Engineer: The target is UPF0102 protein CT510_05175 from Campylobacter.

Target sequence: MGLISHLSGILGENRACAFLKKHRFEILERNFHSKFGEIDIIAKKDEILHFVEVKFTQKDYEPYERLDFKKYNKILKTIEFYKLKRQISNDFQLDLICIKDKDIEFFENISL

Starting minibinder sequence: QSERAKLLFELSVRSLKKRVEEIGKSPGNYSLKEVDEAFNVFKEQTKEYFTPEQMKVLSSFQEEAKRLVLQ

Computed backbone of the complex, before any changes:
């Protein structure tokens, strides 16, 4: 990954975090990595855990485009790993933040 | 300046500080042109949110990264 794309990714995730903090979410962890996959942001609000994927779009497009099947399955496995490792019994949901230029859209509860 | 812009700046400083430290650990992996291009893109994406003083802080990270690449 080149330096330009790496800094742009940092900015996007920082924008997502600022958005969540402004809406009274508590950021618990960022870039949680496991052998199964990675979760961009883990946050909490009202005792509900939010596993948040951040998606960037550069084209005129579906800013609320759903995750592809392979990535979705990796995220689910990573969520289960996180819950076991942290011994968590909180209710949880998978959310999506889509960033297009200066626009941010928050799609809650995109899991089944 | 809005509260959201202040938060974005604080997070960005933390992220850029970490990135500059990583460049310093392996400076031969980067060029001056690459550093300038990356930071100029970042500054262009943030200039409407950040104050001129905050933009100077971003430029200081850019100059420190370039200094590390030259050593």
């Amino acid at each position: 990954m080149g330096l330009i794309s790496h800094l742009s990714g940092i900015l996007g995730e920082n924008r997502a975090c600022a958005f969540l903090k402004k809406h009274r979410f508590e950021i618990l962890e960022r870039n949680f990595h496991s052998k199964f996959g990675e979760i961009d942001i883990i946050a909490k609000k009202d005792e509900i855990l939010h596993f948040v994927e951040v998606k960037f779009t550069q084209k005129d497009y579906e800013p609320y485009e759903r995750l592809d099947f392979k990535k979705y399955n990796k995220i689910l496995k990573t969520i289960e790993f996180y819950k076991l490792k942290r011994q968590i019994s909180n209710d949880f949901q998978l959310d999506l933040i889509c960033i297009k230029d200066k626009d941010i859209e928050f799609f809650e509860n995109i899991s089944l | 300046q809005s509260e959201r812009a202040k938060l974005l700046f604080e997070l960005s400083v933390r992220s850029l500080k970490k990135r500059v430290e990583e460049i310093g650990k392996s400076p031969g992996n980067y060029s001056l042109k690459e550093v300038d291009e990356a930071f100029n893109v970042f500054k262009e994406q943030t200039k409407e949110y950040f104050t001129p003083e905050q933009m100077k802080v971003l430029s200081s990270f850019q100059e420190e990264a370039k200094r590390l690449v030259l050593q």

Analyst: The structures and binding outcomes here are all predictions, with no measurements behind them.

Engineer: Tell me if E37F/F42M compromises binding.

Analyst: Yes, predicted binding is compromised. In the starting design, binder Glu37 rests against target Ile4, and binder Phe42 against target Leu7 and Leu11. The variant has no reliable pose, so neither edit can be singled out. The starting sequence remains the working design.

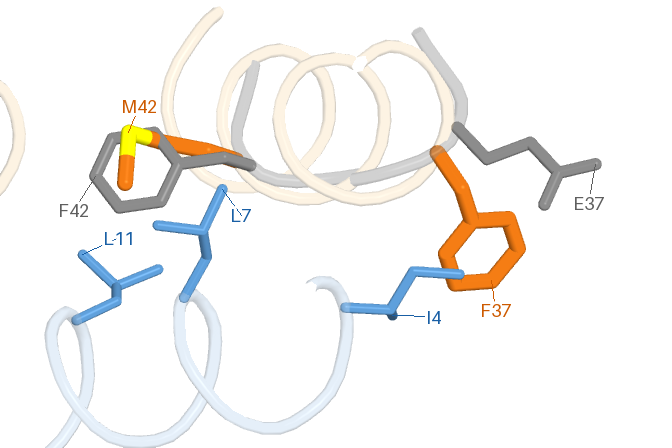
E37F/F42M laid onto the earlier pose near target Ile4, Leu7 and Leu11, with old side chains gray, new ones orange and target residues blue. These views use one predicted model apiece and draw its polar contacts as dashes; the discussion ignores those that don't recur across predictions.

Engineer: Would S15Y make the binder better?

Analyst: Probably not; it is predicted to be worse. Binder Ser15 touches target Ile10 and hydrogen-bonds to target Asn14. Tyrosine may be too bulky for that spot, though the variant's placement is too uncertain to confirm it.

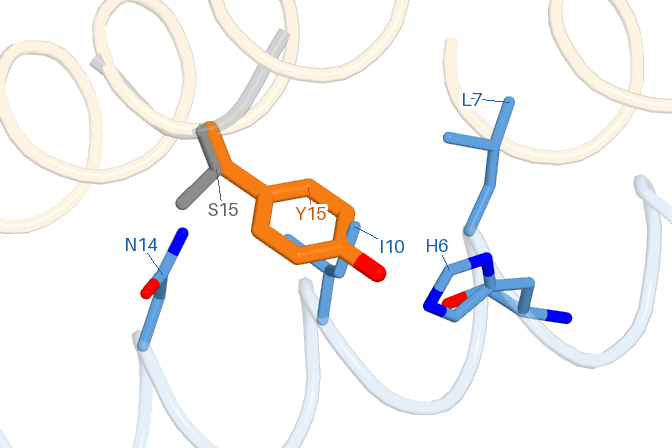
S15Y laid onto the earlier pose, with target His6, Leu7, Ile10 and Asn14.

Engineer: Describe how Y30W binds compared with the working design.

Analyst: It is expected to bind more weakly. Tyr30, in a binder loop, lies against target Leu3. Tryptophan keeps the aromatic character, but without a dependable pose the contacts cannot explain the loss.

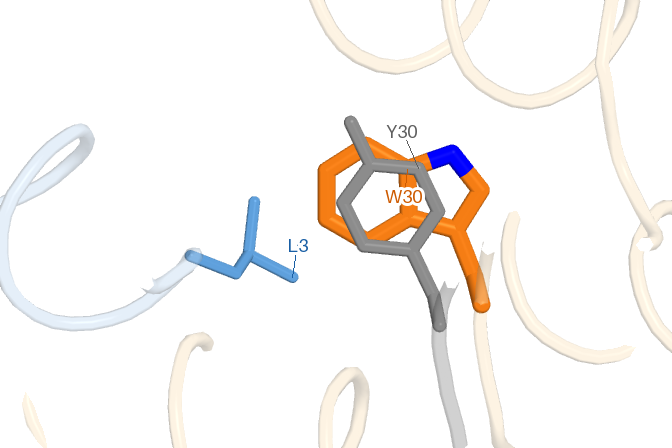
Y30W beside target Leu3.

Engineer: Does binding get worse or better with E34I?

Analyst: Worse, according to the prediction. Glu34, on the binder's second helix, also meets target Leu3. Isoleucine might seem a natural partner for leucine, but the variant cannot be placed with confidence, and the cause stays open.

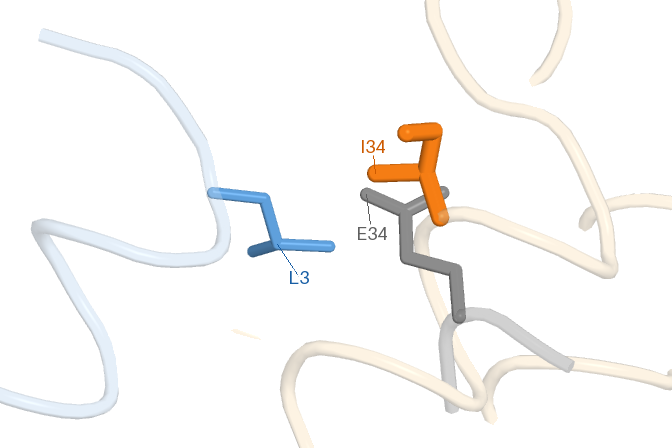
E34I beside target Leu3.

Engineer: Tell me if L11Q compromises binding.

Analyst: Yes, modelled binding suffers. Leu11, on the binder's first helix, nestles against target Asn14, Cys17 and Ala18, with a backbone hydrogen bond to that asparagine. Glutamine yields no trustworthy pose; its polar amide may be a poor substitute for leucine's nonpolar tip.

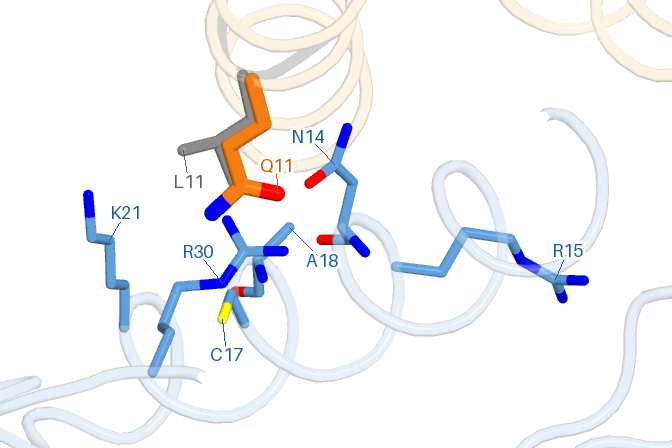
L11Q laid onto the earlier pose, with target residues including Asn14, Cys17 and Ala18.

Engineer: Would F39I/T46V make the binder better?

Analyst: Probably not; the prediction is worse. On the binder's second helix, Phe39 contacts target Leu7 and Thr46 contacts target Leu11. Both replacements are hydrophobic, yet no clear binding arrangement emerges, and their effects cannot be separated.

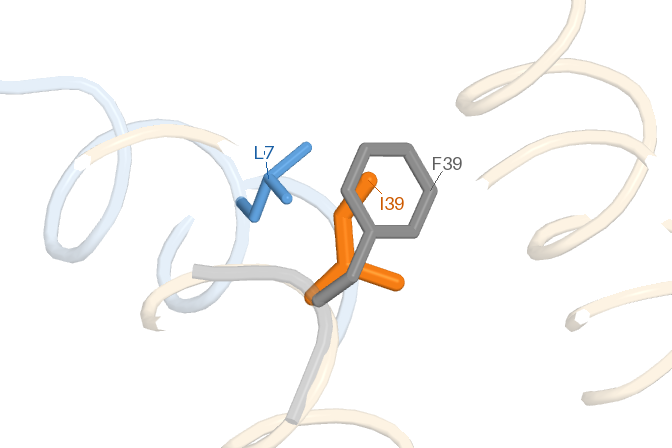
F39I laid onto the earlier pose beside target Leu7.

Engineer: Describe how R4E binds compared with the working design.

Analyst: It is predicted to bind far more tightly. Arg4, on the binder's first helix, lies against target Phe19. Glutamate instead touches target Ala18 and Lys22, forming a salt bridge with the lysine. Replacing a positive charge with a negative one near that lysine plausibly explains the gain. Elsewhere, binder Glu48 picks up contact with target Lys102. R4E joins the working design.

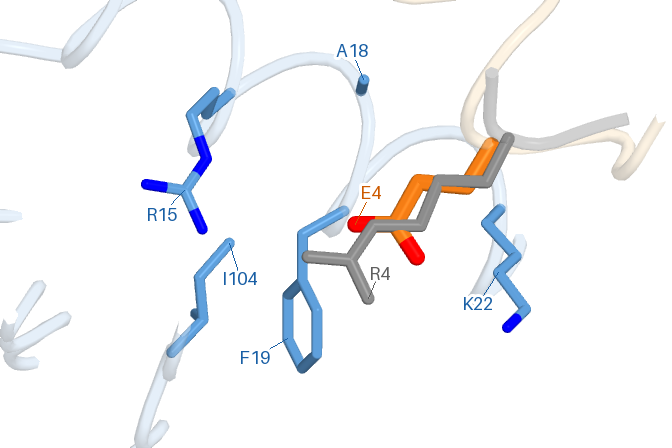
R4E among target Arg15, Ala18, Phe19, Lys22 and Ile104.

Engineer: Can you tell me whether binding gets worse or better with R19G?

Analyst: Far worse, as modelled. Arg19, on the binder's first helix, contacts target Leu3 and His6 and hydrogen-bonds to the histidine. Glycine holds no lasting contact, and binder Glu4 also loses target Ala18. Removing the side chain probably costs packing, and glycine may loosen the helix too.

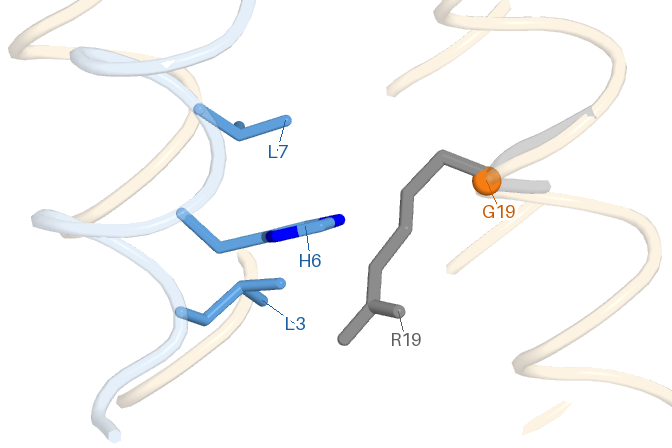
R19G near target Leu3, His6 and Leu7.

Engineer: Tell me if Y49F compromises binding.

Analyst: It doesn't; it strengthens predicted binding. Tyr49, on the binder's second helix, only grazes target Arg15 and Lys102, whereas phenylalanine settles against that arginine. Shedding the hydroxyl may let the ring fit more closely. Binder Glu4 gains contact with target Phe19, while binder Glu37 loses target Ile4. The working design now carries R4E/Y49F.

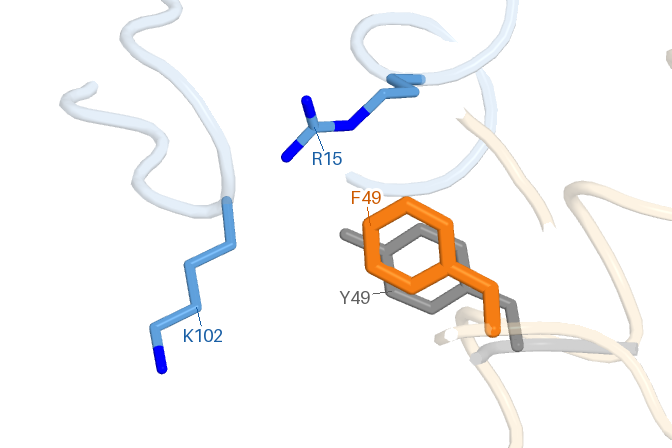
Y49F with target Arg15 and Lys102.

Engineer: Would I23A make the binder better?

Analyst: Probably not; computed binding is weaker. Binder Ile23 just brushes target Leu3, and alanine makes no consistent contact. Binder Arg19 and Glu34 both lose that leucine, although Arg19 gains target Ile10. Isoleucine may therefore help position its neighbours from the edge of the interface.

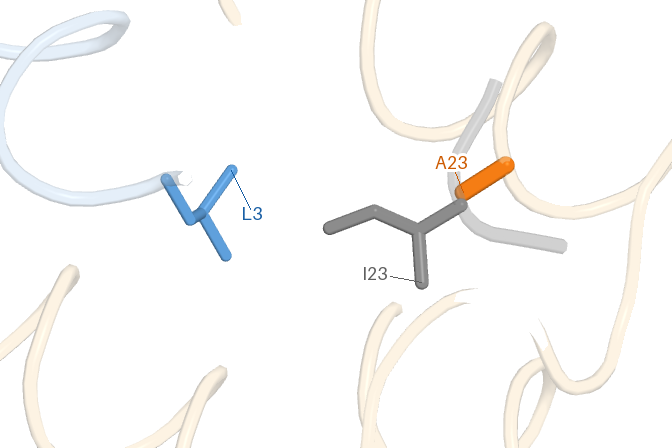
I23A near target Leu3.

Engineer: Describe how S15N/A38L binds compared with the working design.

Analyst: It is expected to bind far more weakly. Binder Ser15 hydrogen-bonds to target Asn14, and binder Ala38 sits against target Leu3 and Ile4. Both edits enlarge small interface residues, so crowding is plausible, but there is no reliable pose and neither edit is isolated.

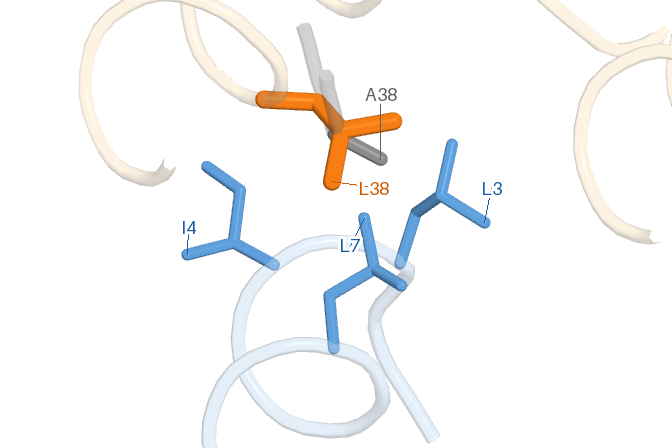
A38L with target Leu3, Ile4 and Leu7.

Engineer: Does binding get worse or better with L7E?

Analyst: Worse, by prediction. Leu7, on the binder's first helix, lies across target Ala18, Lys21 and Lys22. Glutamate keeps Ala18 and Lys21 and forms a salt bridge with the latter, while binder Arg14 no longer sits close to that like-charged lysine. However, binder Leu11 loses target Cys17 and Ala18. The lost packing seems to outweigh the improved charge pairing.

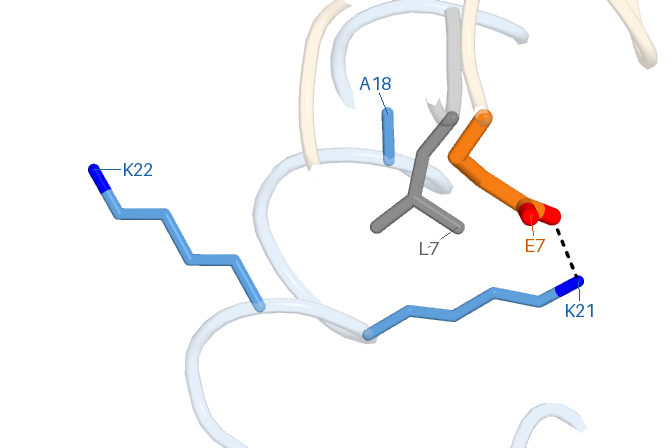
L7E with target Ala18, Lys21 and Lys22.

Engineer: Tell me if L7H/V35E compromises binding.

Analyst: Yes, predicted binding is severely compromised. Binder Leu7 covers target Ala18, Lys21 and Lys22, while binder Val35 scarcely reaches target Leu3. Both edits make nonpolar positions more polar, which could disturb the interface or the binder's own fold. With the pose unresolved, either might be responsible.

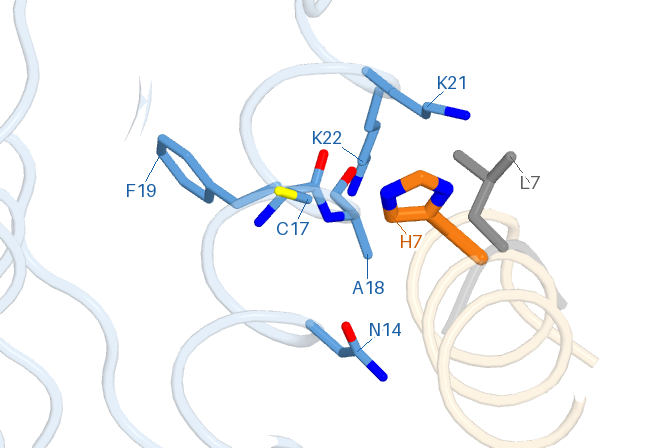
L7H laid onto the earlier pose, with target residues including Ala18, Lys21 and Lys22.

Engineer: Would L7I/R19V make the binder better?

Analyst: Probably, yes; modelled binding improves. Binder Ile7 retains the contacts with target Ala18, Lys21 and Lys22. Binder Val19 gives up arginine's contacts with target Leu3 and His6, including the hydrogen bond, and meets target Leu7 instead. That bond appears dispensable when hydrophobic packing is available, though neither edit can take the credit alone. Both enter the working design.

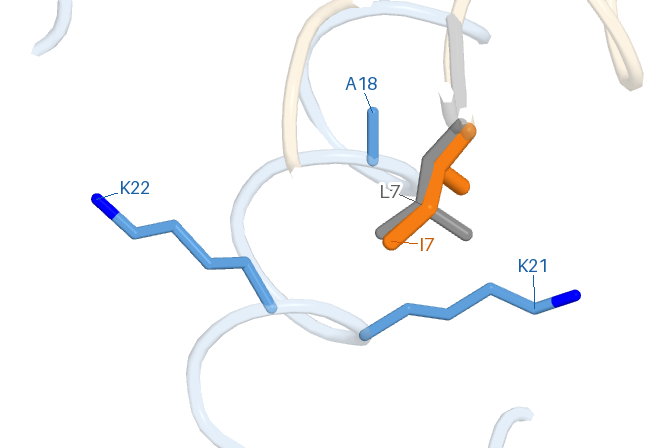
L7I with target Ala18, Lys21 and Lys22.

Engineer: Describe how E22K/S60K binds compared with the working design.

Analyst: It is predicted to bind about as well. Binder Glu22 only skims target His6, and Ser60, on the binder's third helix, has no stable target contact. Neither lysine engages the target, which may be why the added positive charge matters little. These edits are not kept.

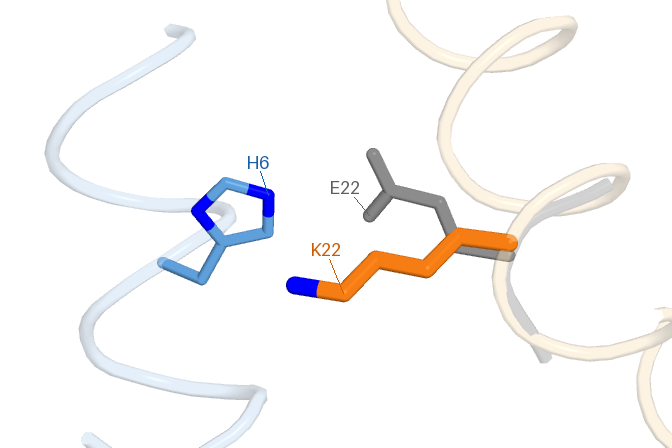
E22K near target His6.

Engineer: Can you tell me whether binding gets worse or better with L11T?

Analyst: Far worse, as computed. Binder Leu11's packing against target Asn14, Cys17 and Ala18 disappears, along with the backbone hydrogen bond. The pose shifts, and binder Glu4 loses target Phe19. Threonine, shorter and more polar, probably cannot fill leucine's place.

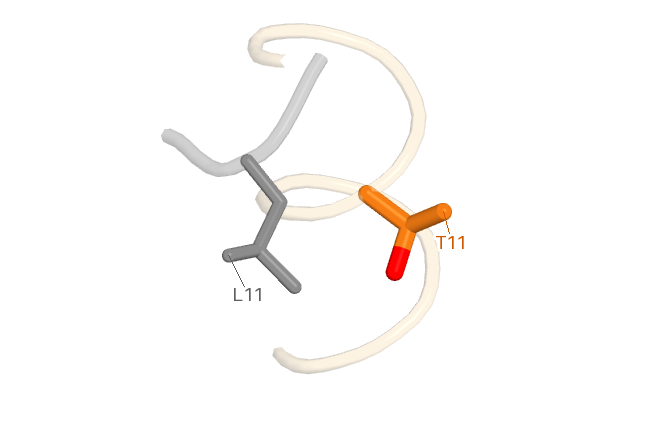
L11T with the old binder laid onto the new pose and no target residue close enough to draw.

Engineer: Tell me if L11E/E22K compromises binding.

Analyst: Yes, expected binding falls sharply. Binder Glu11 keeps none of leucine's contacts, and binder Lys22 has no steady partner on the target. Binder Ala38 loses target Leu7, and binder Arg14 moves away from target Lys21. Since E22K changes little alongside S60K, the likelier cause is the charge at binder position 11, where nonpolar packing seems to be needed.

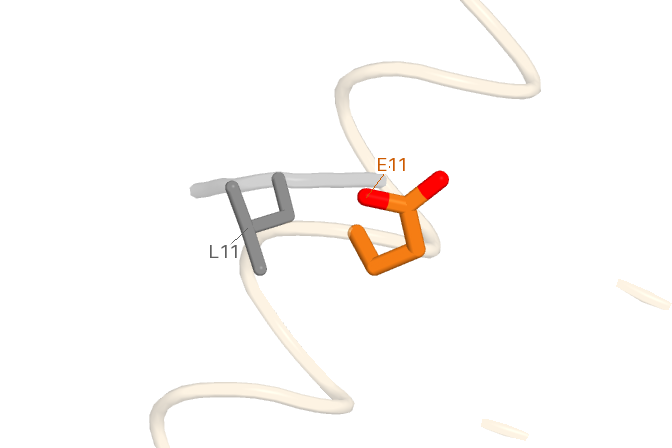
L11E with the old binder laid onto the new pose and no target residue within drawing range.

Engineer: Would E37M/F42K make the binder better?

Analyst: Probably not; it is predicted to be far worse. Binder Met37 touches target Ile4, as Glu37 does in the current working design. Binder Lys42 keeps target Leu7 but loses phenylalanine's contact with target Leu11. A new hydrogen bond from binder Gln45 to target Ser8 does not make up the difference. A charge against those leucines is a plausible cause, although F42K is never tried alone.

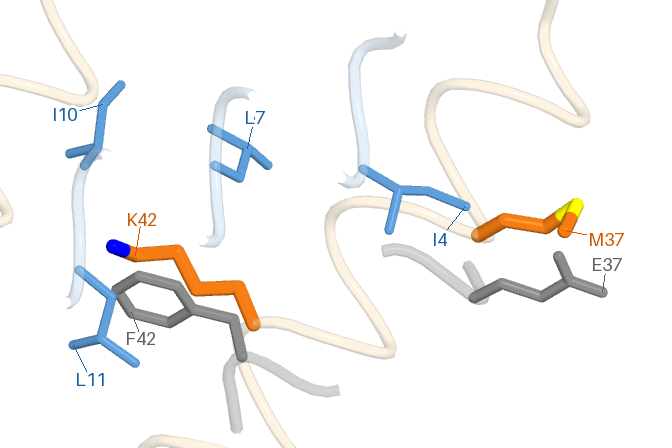
E37M/F42K with target Ile4, Leu7, Ile10 and Leu11.

Engineer: Which design comes out best overall?

Analyst: The one carrying R4E/L7I/R19V/Y49F. It is predicted to bind far better than the start, and its interface is modelled with confidence.

Final sequence: QSEEAKILFELSVRSLKKVVEEIGKSPGNYSLKEVDEAFNVFKEQTKEFFTPEQMKVLSSFQEEAKRLVLQ

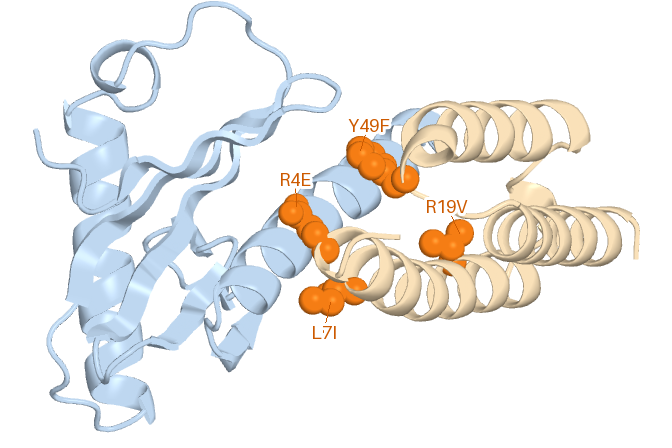
The whole final complex, with the target pale blue, the binder pale orange and side chains that differ from the start as orange spheres.

Engineer: What does this target want from a binder?

Analyst: The predictions favor two binder helices covering the target's helical surface from Leu3 to Lys22. On the first binder helix, they favor glutamate at position 4 near target Lys22, a branched hydrophobic residue at 7, and leucine at 11 against target Asn14, Cys17 and Ala18, where every replacement tried fares worse. A small hydrogen-bonding serine suits binder position 15, and valine serves at 19, at least together with isoleucine at 7.

Along the binder's loop and second helix, they favor keeping Tyr30, Glu34, the small Ala38 and the aromatic Phe39 and Phe42 over the target's hydrophobic strip of Leu3, Ile4, Leu7 and Leu11. Phenylalanine at binder position 49 adds packing against target Arg15.

The predictions argue against polar replacements at binder positions 7 and 11, bulk at 15, glycine at 19 and trimming Ile23 to alanine. Paired edits also cast doubt on bulk at 38 and charge at 42. A new salt bridge or hydrogen bond is not expected to help much if it costs the surrounding hydrophobic packing.